Researcher: The target is a bacterial DNA polymerase beta domain protein region.

Target sequence: MQKQSFGSVTVFSLDRRRVEAALQALVETLQHREEVLAVVCFGSWARGEASVGSDIDVLVVLRDSDRPFLERIDRYRPETFPVDLDLFPYTLAEIHRGQPLARTALQTGTVLWARQPLSELLNDAP

Starting minibinder: SSERERLKRKLIALVKELEELRSRQRDRDLRRRARRLIRYVYAIALPGGDEYDLEIFEEALERMIAEAR

Computed backbone of the complex, before any changes:
Amino acid sequence: MQKQSFGSVTVFSLDRRRVEAALQALVETLQHREEVLAVVCFGSWARGEASVGSDIDVLVVLRDSDRPFLERIDRYRPETFPVDLDLFPYTLAEIHRGQPLARTALQTGTVLWARQPLSELLNDAP
Amino acid sequence: SSERERLKRKLIALVKELEELRSRQRDRDLRRRARRLIRYVYAIALPGGDEYDLEIFEEALERMIAEAR
């Protein structure tokens, strides 16, 4: 068991490496879907400010989607994850309309993977 | 927009009911799913425009409330 900034709690303690490996596995799953353009981690975890019980917030940038937002969650969410995970699968059109949470993610988040440079994706009109 | 505003008020009422049920819920998975749905209603449905179908959020909230009772 590896120690974190708050020490180790055997029942709920997960080291950063396990969470990072799970994020990498999520990216690998998502990048096989042609409509997925980028995966961005944001929130307290991405800023290194996570504490016990912190959720991981992930923006999934989609080229487009014919599914309502809540149905997209089930499509892209992994069945298991070592901590609480909130997924936000937004299309380029929704991001361009100025969705506040997507804007926050893009301004403050860490790009885990992108099919092409994120600036190019966001500057192109869908 | 009076119909859409009426639906938003209903979503707010359903969220408040779910928050109350969630606060007493011992099932960790149900509490997580309820928290996530409540977050999506506040972040997406209530501030969003016509591109978001509010009835889908209403149905999801009603199902979660039934599960939590």

All structures and effects here are computed predictions, not measurements.

State whether the binder mutation R39→A is favourable or unfavourable for binding.

Modeller: Unfavourable, by prediction. R39, on the binder's second helix, forms salt bridges with target D57 and D86 and lies against F88. Alanine offers neither charge nor reach, probably why the variant finds no convincing placement.

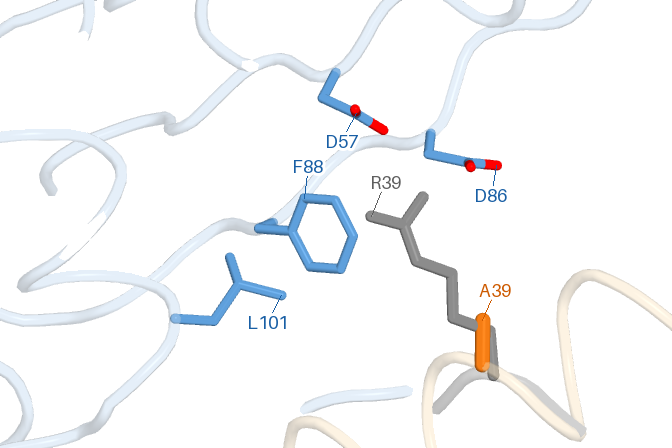
R39→A near target D57, D86 and F88, with the old side chain gray, the new one orange and target residues blue. In every panel, a dashed line is a polar contact in that particular model; the description keeps to bonds found in a majority of the models.

Researcher: Does binding get worse or better with Y40→T and E51→Y?

Modeller: Worse, most likely. Y40 nestles among target F69, L70, I73 and F88 and hydrogen-bonds to the L87 backbone, while binder E51 only grazes target R97. The variant's position is uncertain. Shortening Y40 is the likelier cause, though this step cannot separate the mutations.

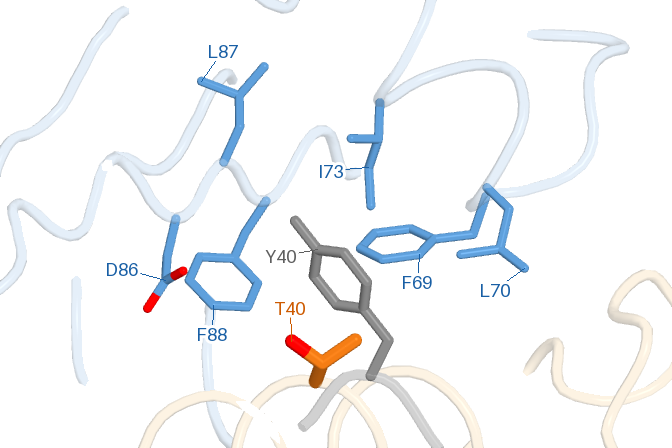
Y40→T near target F69, I73, L87 and F88.

Researcher: Do R36→K and I44→L improve complementarity with the target?

Modeller: No, predicted binding worsens. R36 rests on target D86, near the like-charged R77, and I44 meets target F69 and Y90. Both swaps are conservative, yet no reliable complex emerges, and the contacts don't explain why.

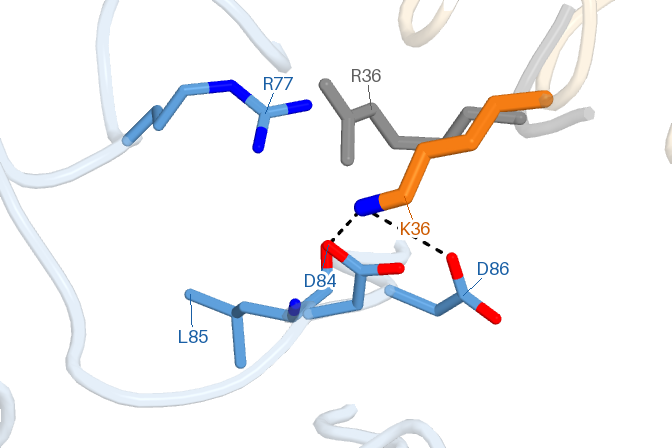
R36→K near target R77, D84 and D86.

Researcher: Determine whether binding rises after R39→I.

Modeller: No, it is predicted to fall, with no dependable docking. Isoleucine has more bulk than alanine but cannot pair with target D57 and D86 either, suggesting that charge matters here.

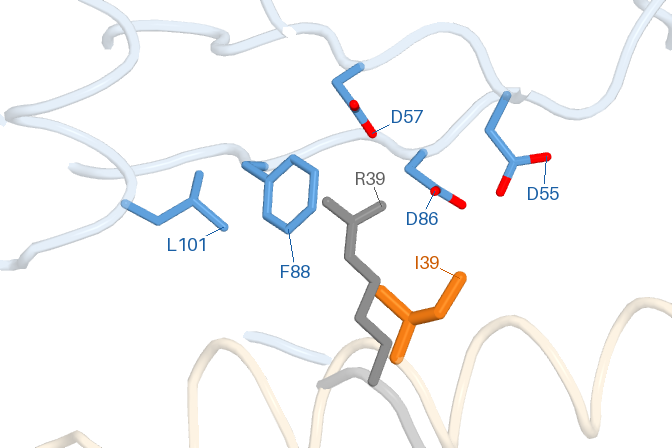
R39→I near target D57, D86 and F88.

Researcher: With I56→W and F57→Y, does the binder become less sticky?

Modeller: Yes, less sticky in the model. Both third-helix residues touch target L70, and I56 also meets P68. The larger side chains may crowd this patch, but the variant's placement is too doubtful to tell.

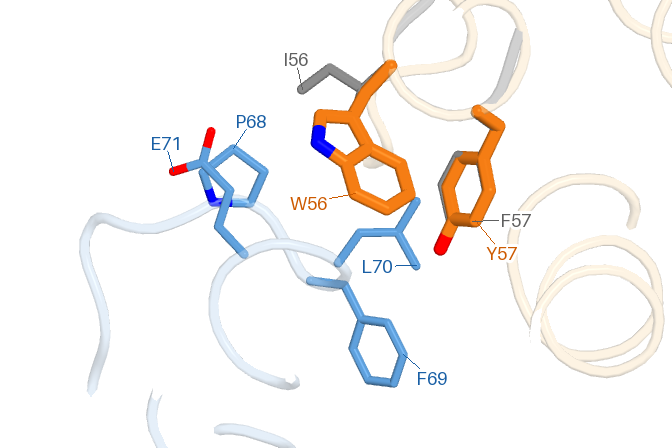
I56→W and F57→Y near target P68 and L70, with the variant laid onto the earlier design's pose.

Researcher: Say whether Y40→V with F57→M hurts or helps binding.

Modeller: It is expected to hurt. Valine cannot make Y40's hydrogen bond to target L87, and methionine replaces the ring against target L70. Either could account for the unsettled complex.

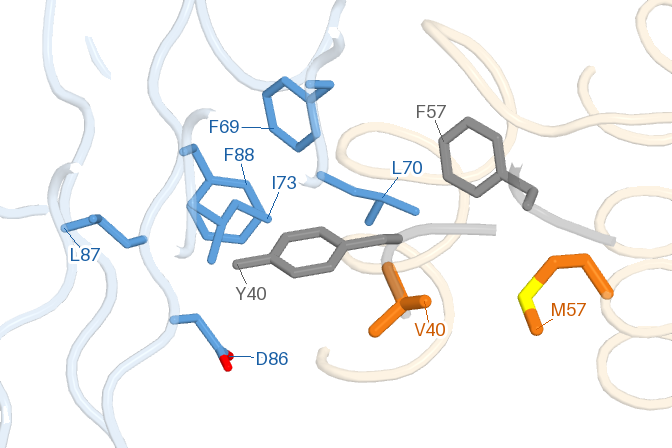
Y40→V and F57→M near target F69, L70, L87 and F88.

Researcher: Are R28→Q and Y40→R favourable or unfavourable?

Modeller: Unfavourable, as modelled, with no trustworthy binding arrangement. Binder R28 has no lasting target contact, so suspicion falls on putting a charge among the hydrophobic target residues around Y40.

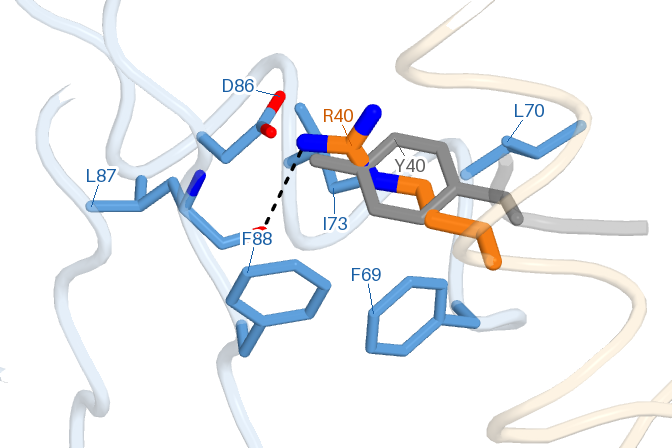
Y40→R near target F69, L70, I73 and F88.

Researcher: Is binding worse or better with R39→K and E51→Q?

Modeller: Most likely neither, so the starting sequence remains the working design. Lysine keeps the salt bridges to target D57 and D86, supporting the case for positive charge, and leans on D86 instead of F88. Q51 has no steady partner. Binder Y40 and Y52 lose touch with target L70 and F69, respectively.

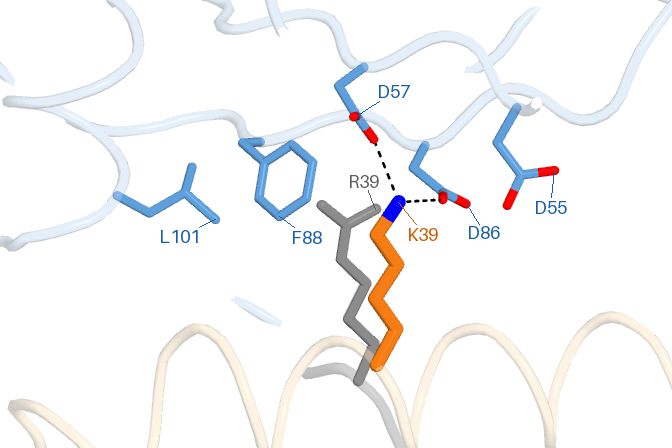
R39→K near target D57, D86 and F88.

Researcher: Does L37→N improve the fit?

Modeller: No, computed binding worsens, and the binder's placement becomes unclear. L37 sits against target L70, and polar asparagine is presumably a poor partner for that leucine.

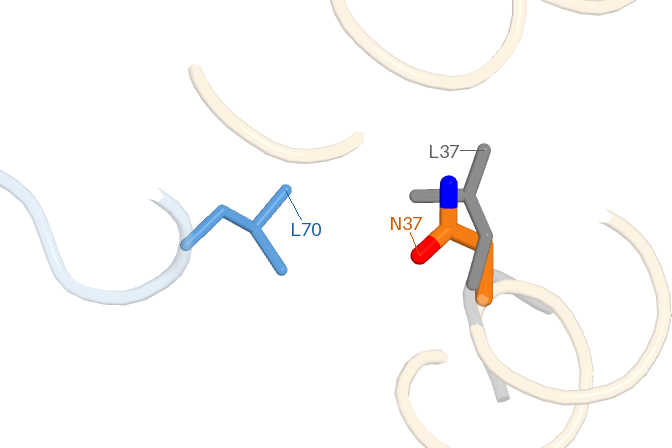
L37→N near target L70.

Researcher: Does binding rise after Y52→E?

Modeller: Yes, it rises in the prediction, and this becomes the working design. Y52, on the third helix, lies against target F69, whereas glutamate only brushes P68. Binder Y40 also leaves target L70. These contacts don't explain the gain.

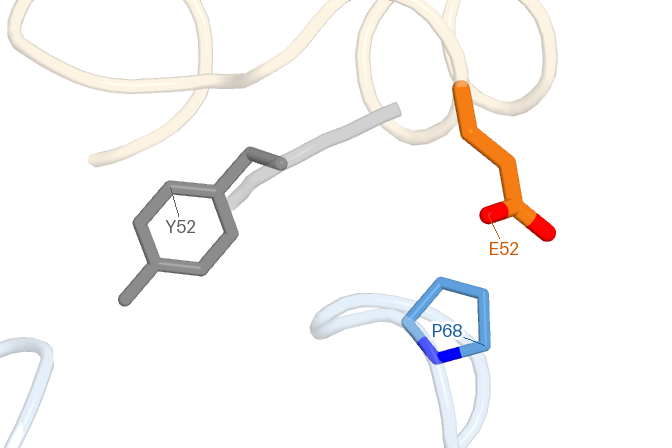
Y52→E near target P68, with the old binder laid onto the new pose.

Researcher: Does Y40→L make the binder less sticky?

Modeller: Yes, much less sticky by prediction, with no credible bound position. Leucine is hydrophobic enough for target F69, I73 and F88, so greasiness alone seems insufficient. Tyrosine's shape or its hydrogen bond to target L87 may be what is missed.

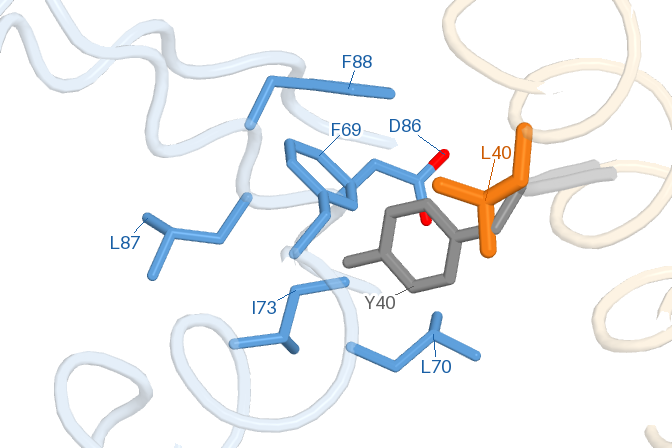
Y40→L near target F69, I73, L87 and F88.

Researcher: Do I44→V and D50→T hurt or help?

Modeller: They help greatly in the model, and both enter the working design. V44 keeps isoleucine's contacts with target F69 and Y90 and adds F88, so the smaller side chain may seat better among these rings. Binder loop position 50 has no steady contact either way, but its share of the gain is unknown.

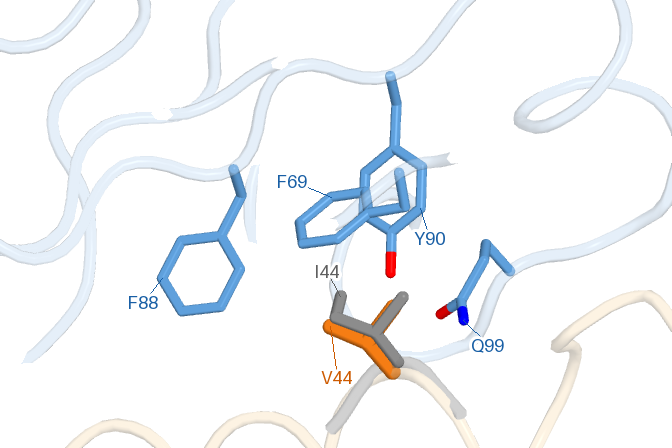
I44→V near target F69, F88 and Y90.

Researcher: State whether L37→T with E52→D is favourable.

Modeller: Unfavourable, the prediction says. In the working design, L37 touches target L70 and E52 rests on target P68. Both shorter replacements lose their partners, which apparently outweighs binder R39 gaining a salt bridge to target D55 and packing on D86.

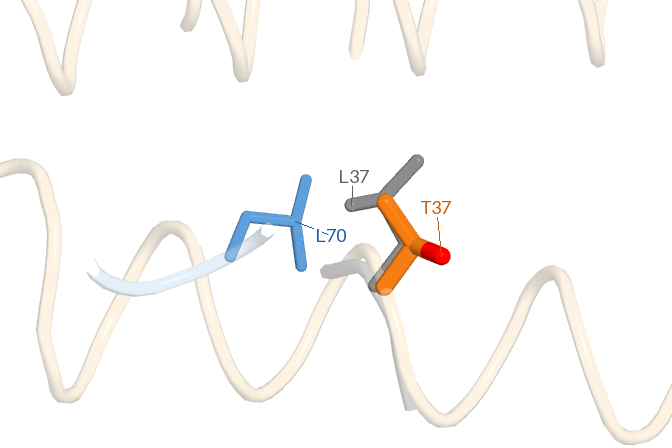
L37→T near target L70.

Researcher: Does binding get worse or better with A43→V and R69→Q?

Modeller: Better, most likely, and both are carried forward. A43, on the second helix, only skims target Y90 and L101, while valine packs against F88 and L101, plausibly filling spare hydrophobic space. The binder's terminal residue 69 makes no stable contact before or after, though neither mutation appears alone.

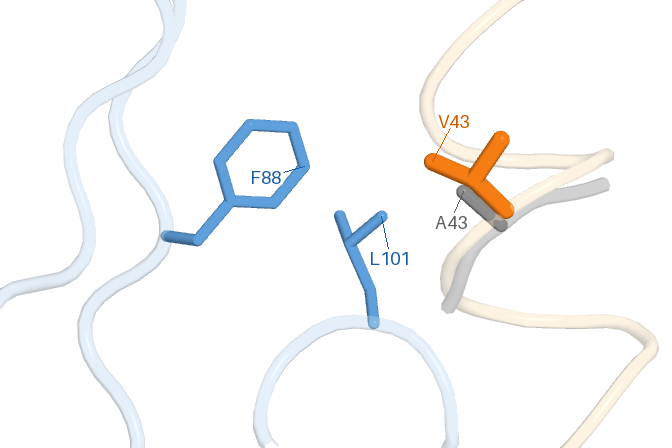
A43→V near target F88 and L101.

Researcher: Do Y40→F and D53→F improve complementarity?

Modeller: No, predicted binding worsens sharply. F40 stays against target F69, I73 and F88 but lacks the hydroxyl to bond with L87. F53 meets target F69, Y90 and E94 but gives up aspartate's hydrogen bond to the F69 backbone. The salt bridge to target D86 from binder R35 gives way to one from R36, and binder E52 leaves target P68. Losing the backbone hydrogen bonds is a plausible cause, though the blame cannot be divided.

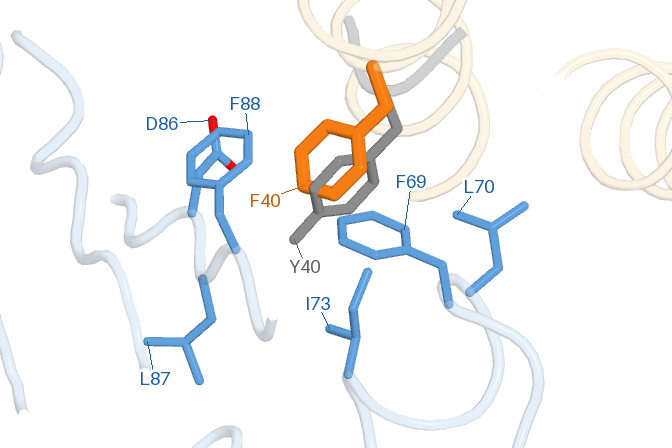
Y40→F near target F69, I73, L87 and F88.

Researcher: Determine whether binding rises after E51→L.

Modeller: No, it stays about flat in the model, and the working design keeps E51. Neither side chain holds a target contact, consistent with the small effect.

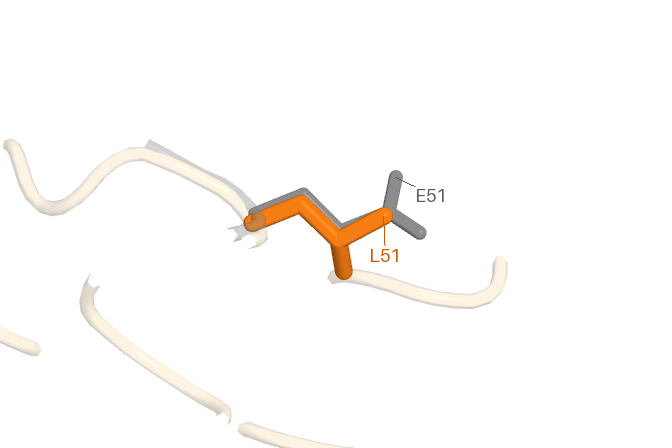
E51→L, with no target residue close enough to be drawn.

Researcher: With Y40→Q and V44→Y, is the binder less sticky?

Modeller: No, it is predicted to be about equally sticky, so neither is kept. Q40 retains target F69 and I73 but loses L87 and F88. Y44 keeps target F69 and Y90, trades F88 for E94, and hydrogen-bonds to R72 and E94, perhaps compensating. Binder R36 replaces R32 in the salt bridge to target D84, and binder P47 leaves target P100.

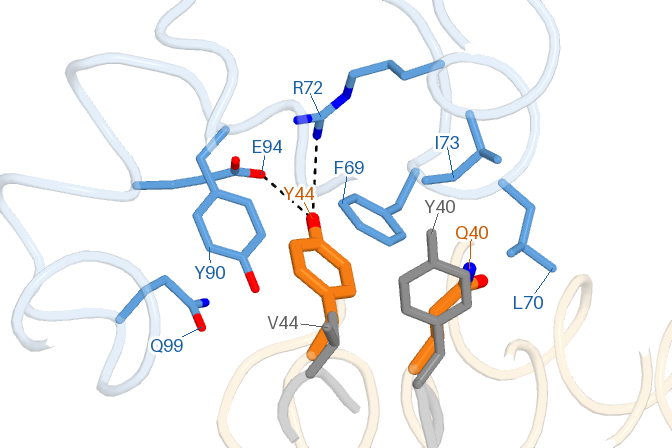
Y40→Q and V44→Y near target F69, R72, I73, Y90 and E94.

Researcher: Which design is best overall?

Modeller: The one carrying A43→V, I44→V, D50→T, Y52→E and R69→Q. Its predicted binding is far better than the start's, and its interface is confidently modelled.

Final sequence: SSERERLKRKLIALVKELEELRSRQRDRDLRRRARRLIRYVYVVALPGGTEEDLEIFEEALERMIAEAQ

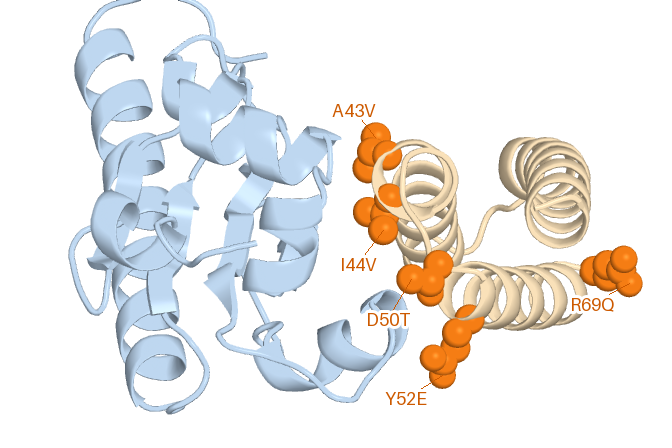
The whole final complex, with the target pale blue, the binder pale orange and side chains that differ from the start as orange spheres.

Researcher: What does this target want from a binder?

Modeller: The predictions favour positive charges facing its aspartates: binder R32 at target D84, R35 at D55 and D86, and arginine or lysine at 39 for D57 and D86. Beside these, they favour binder Y40, packed among target F69, I73 and F88 and bonded to the L87 backbone, with compact valines at 43 and 44 against target F88, L101, F69 and Y90. Hydrophobic binder L37, I56 and F57 cover target L70, while binder D53 and G48 hydrogen-bond to the target's F69 backbone and Q99. Glutamate is preferred to tyrosine at binder position 52, and position 51 looks tolerant.

They disfavour removing the charge at 39, making 37 polar, or enlarging 56 and 57 together. Replacing Y40 is risky too: every such variant fares worse except the one that also places tyrosine at 44.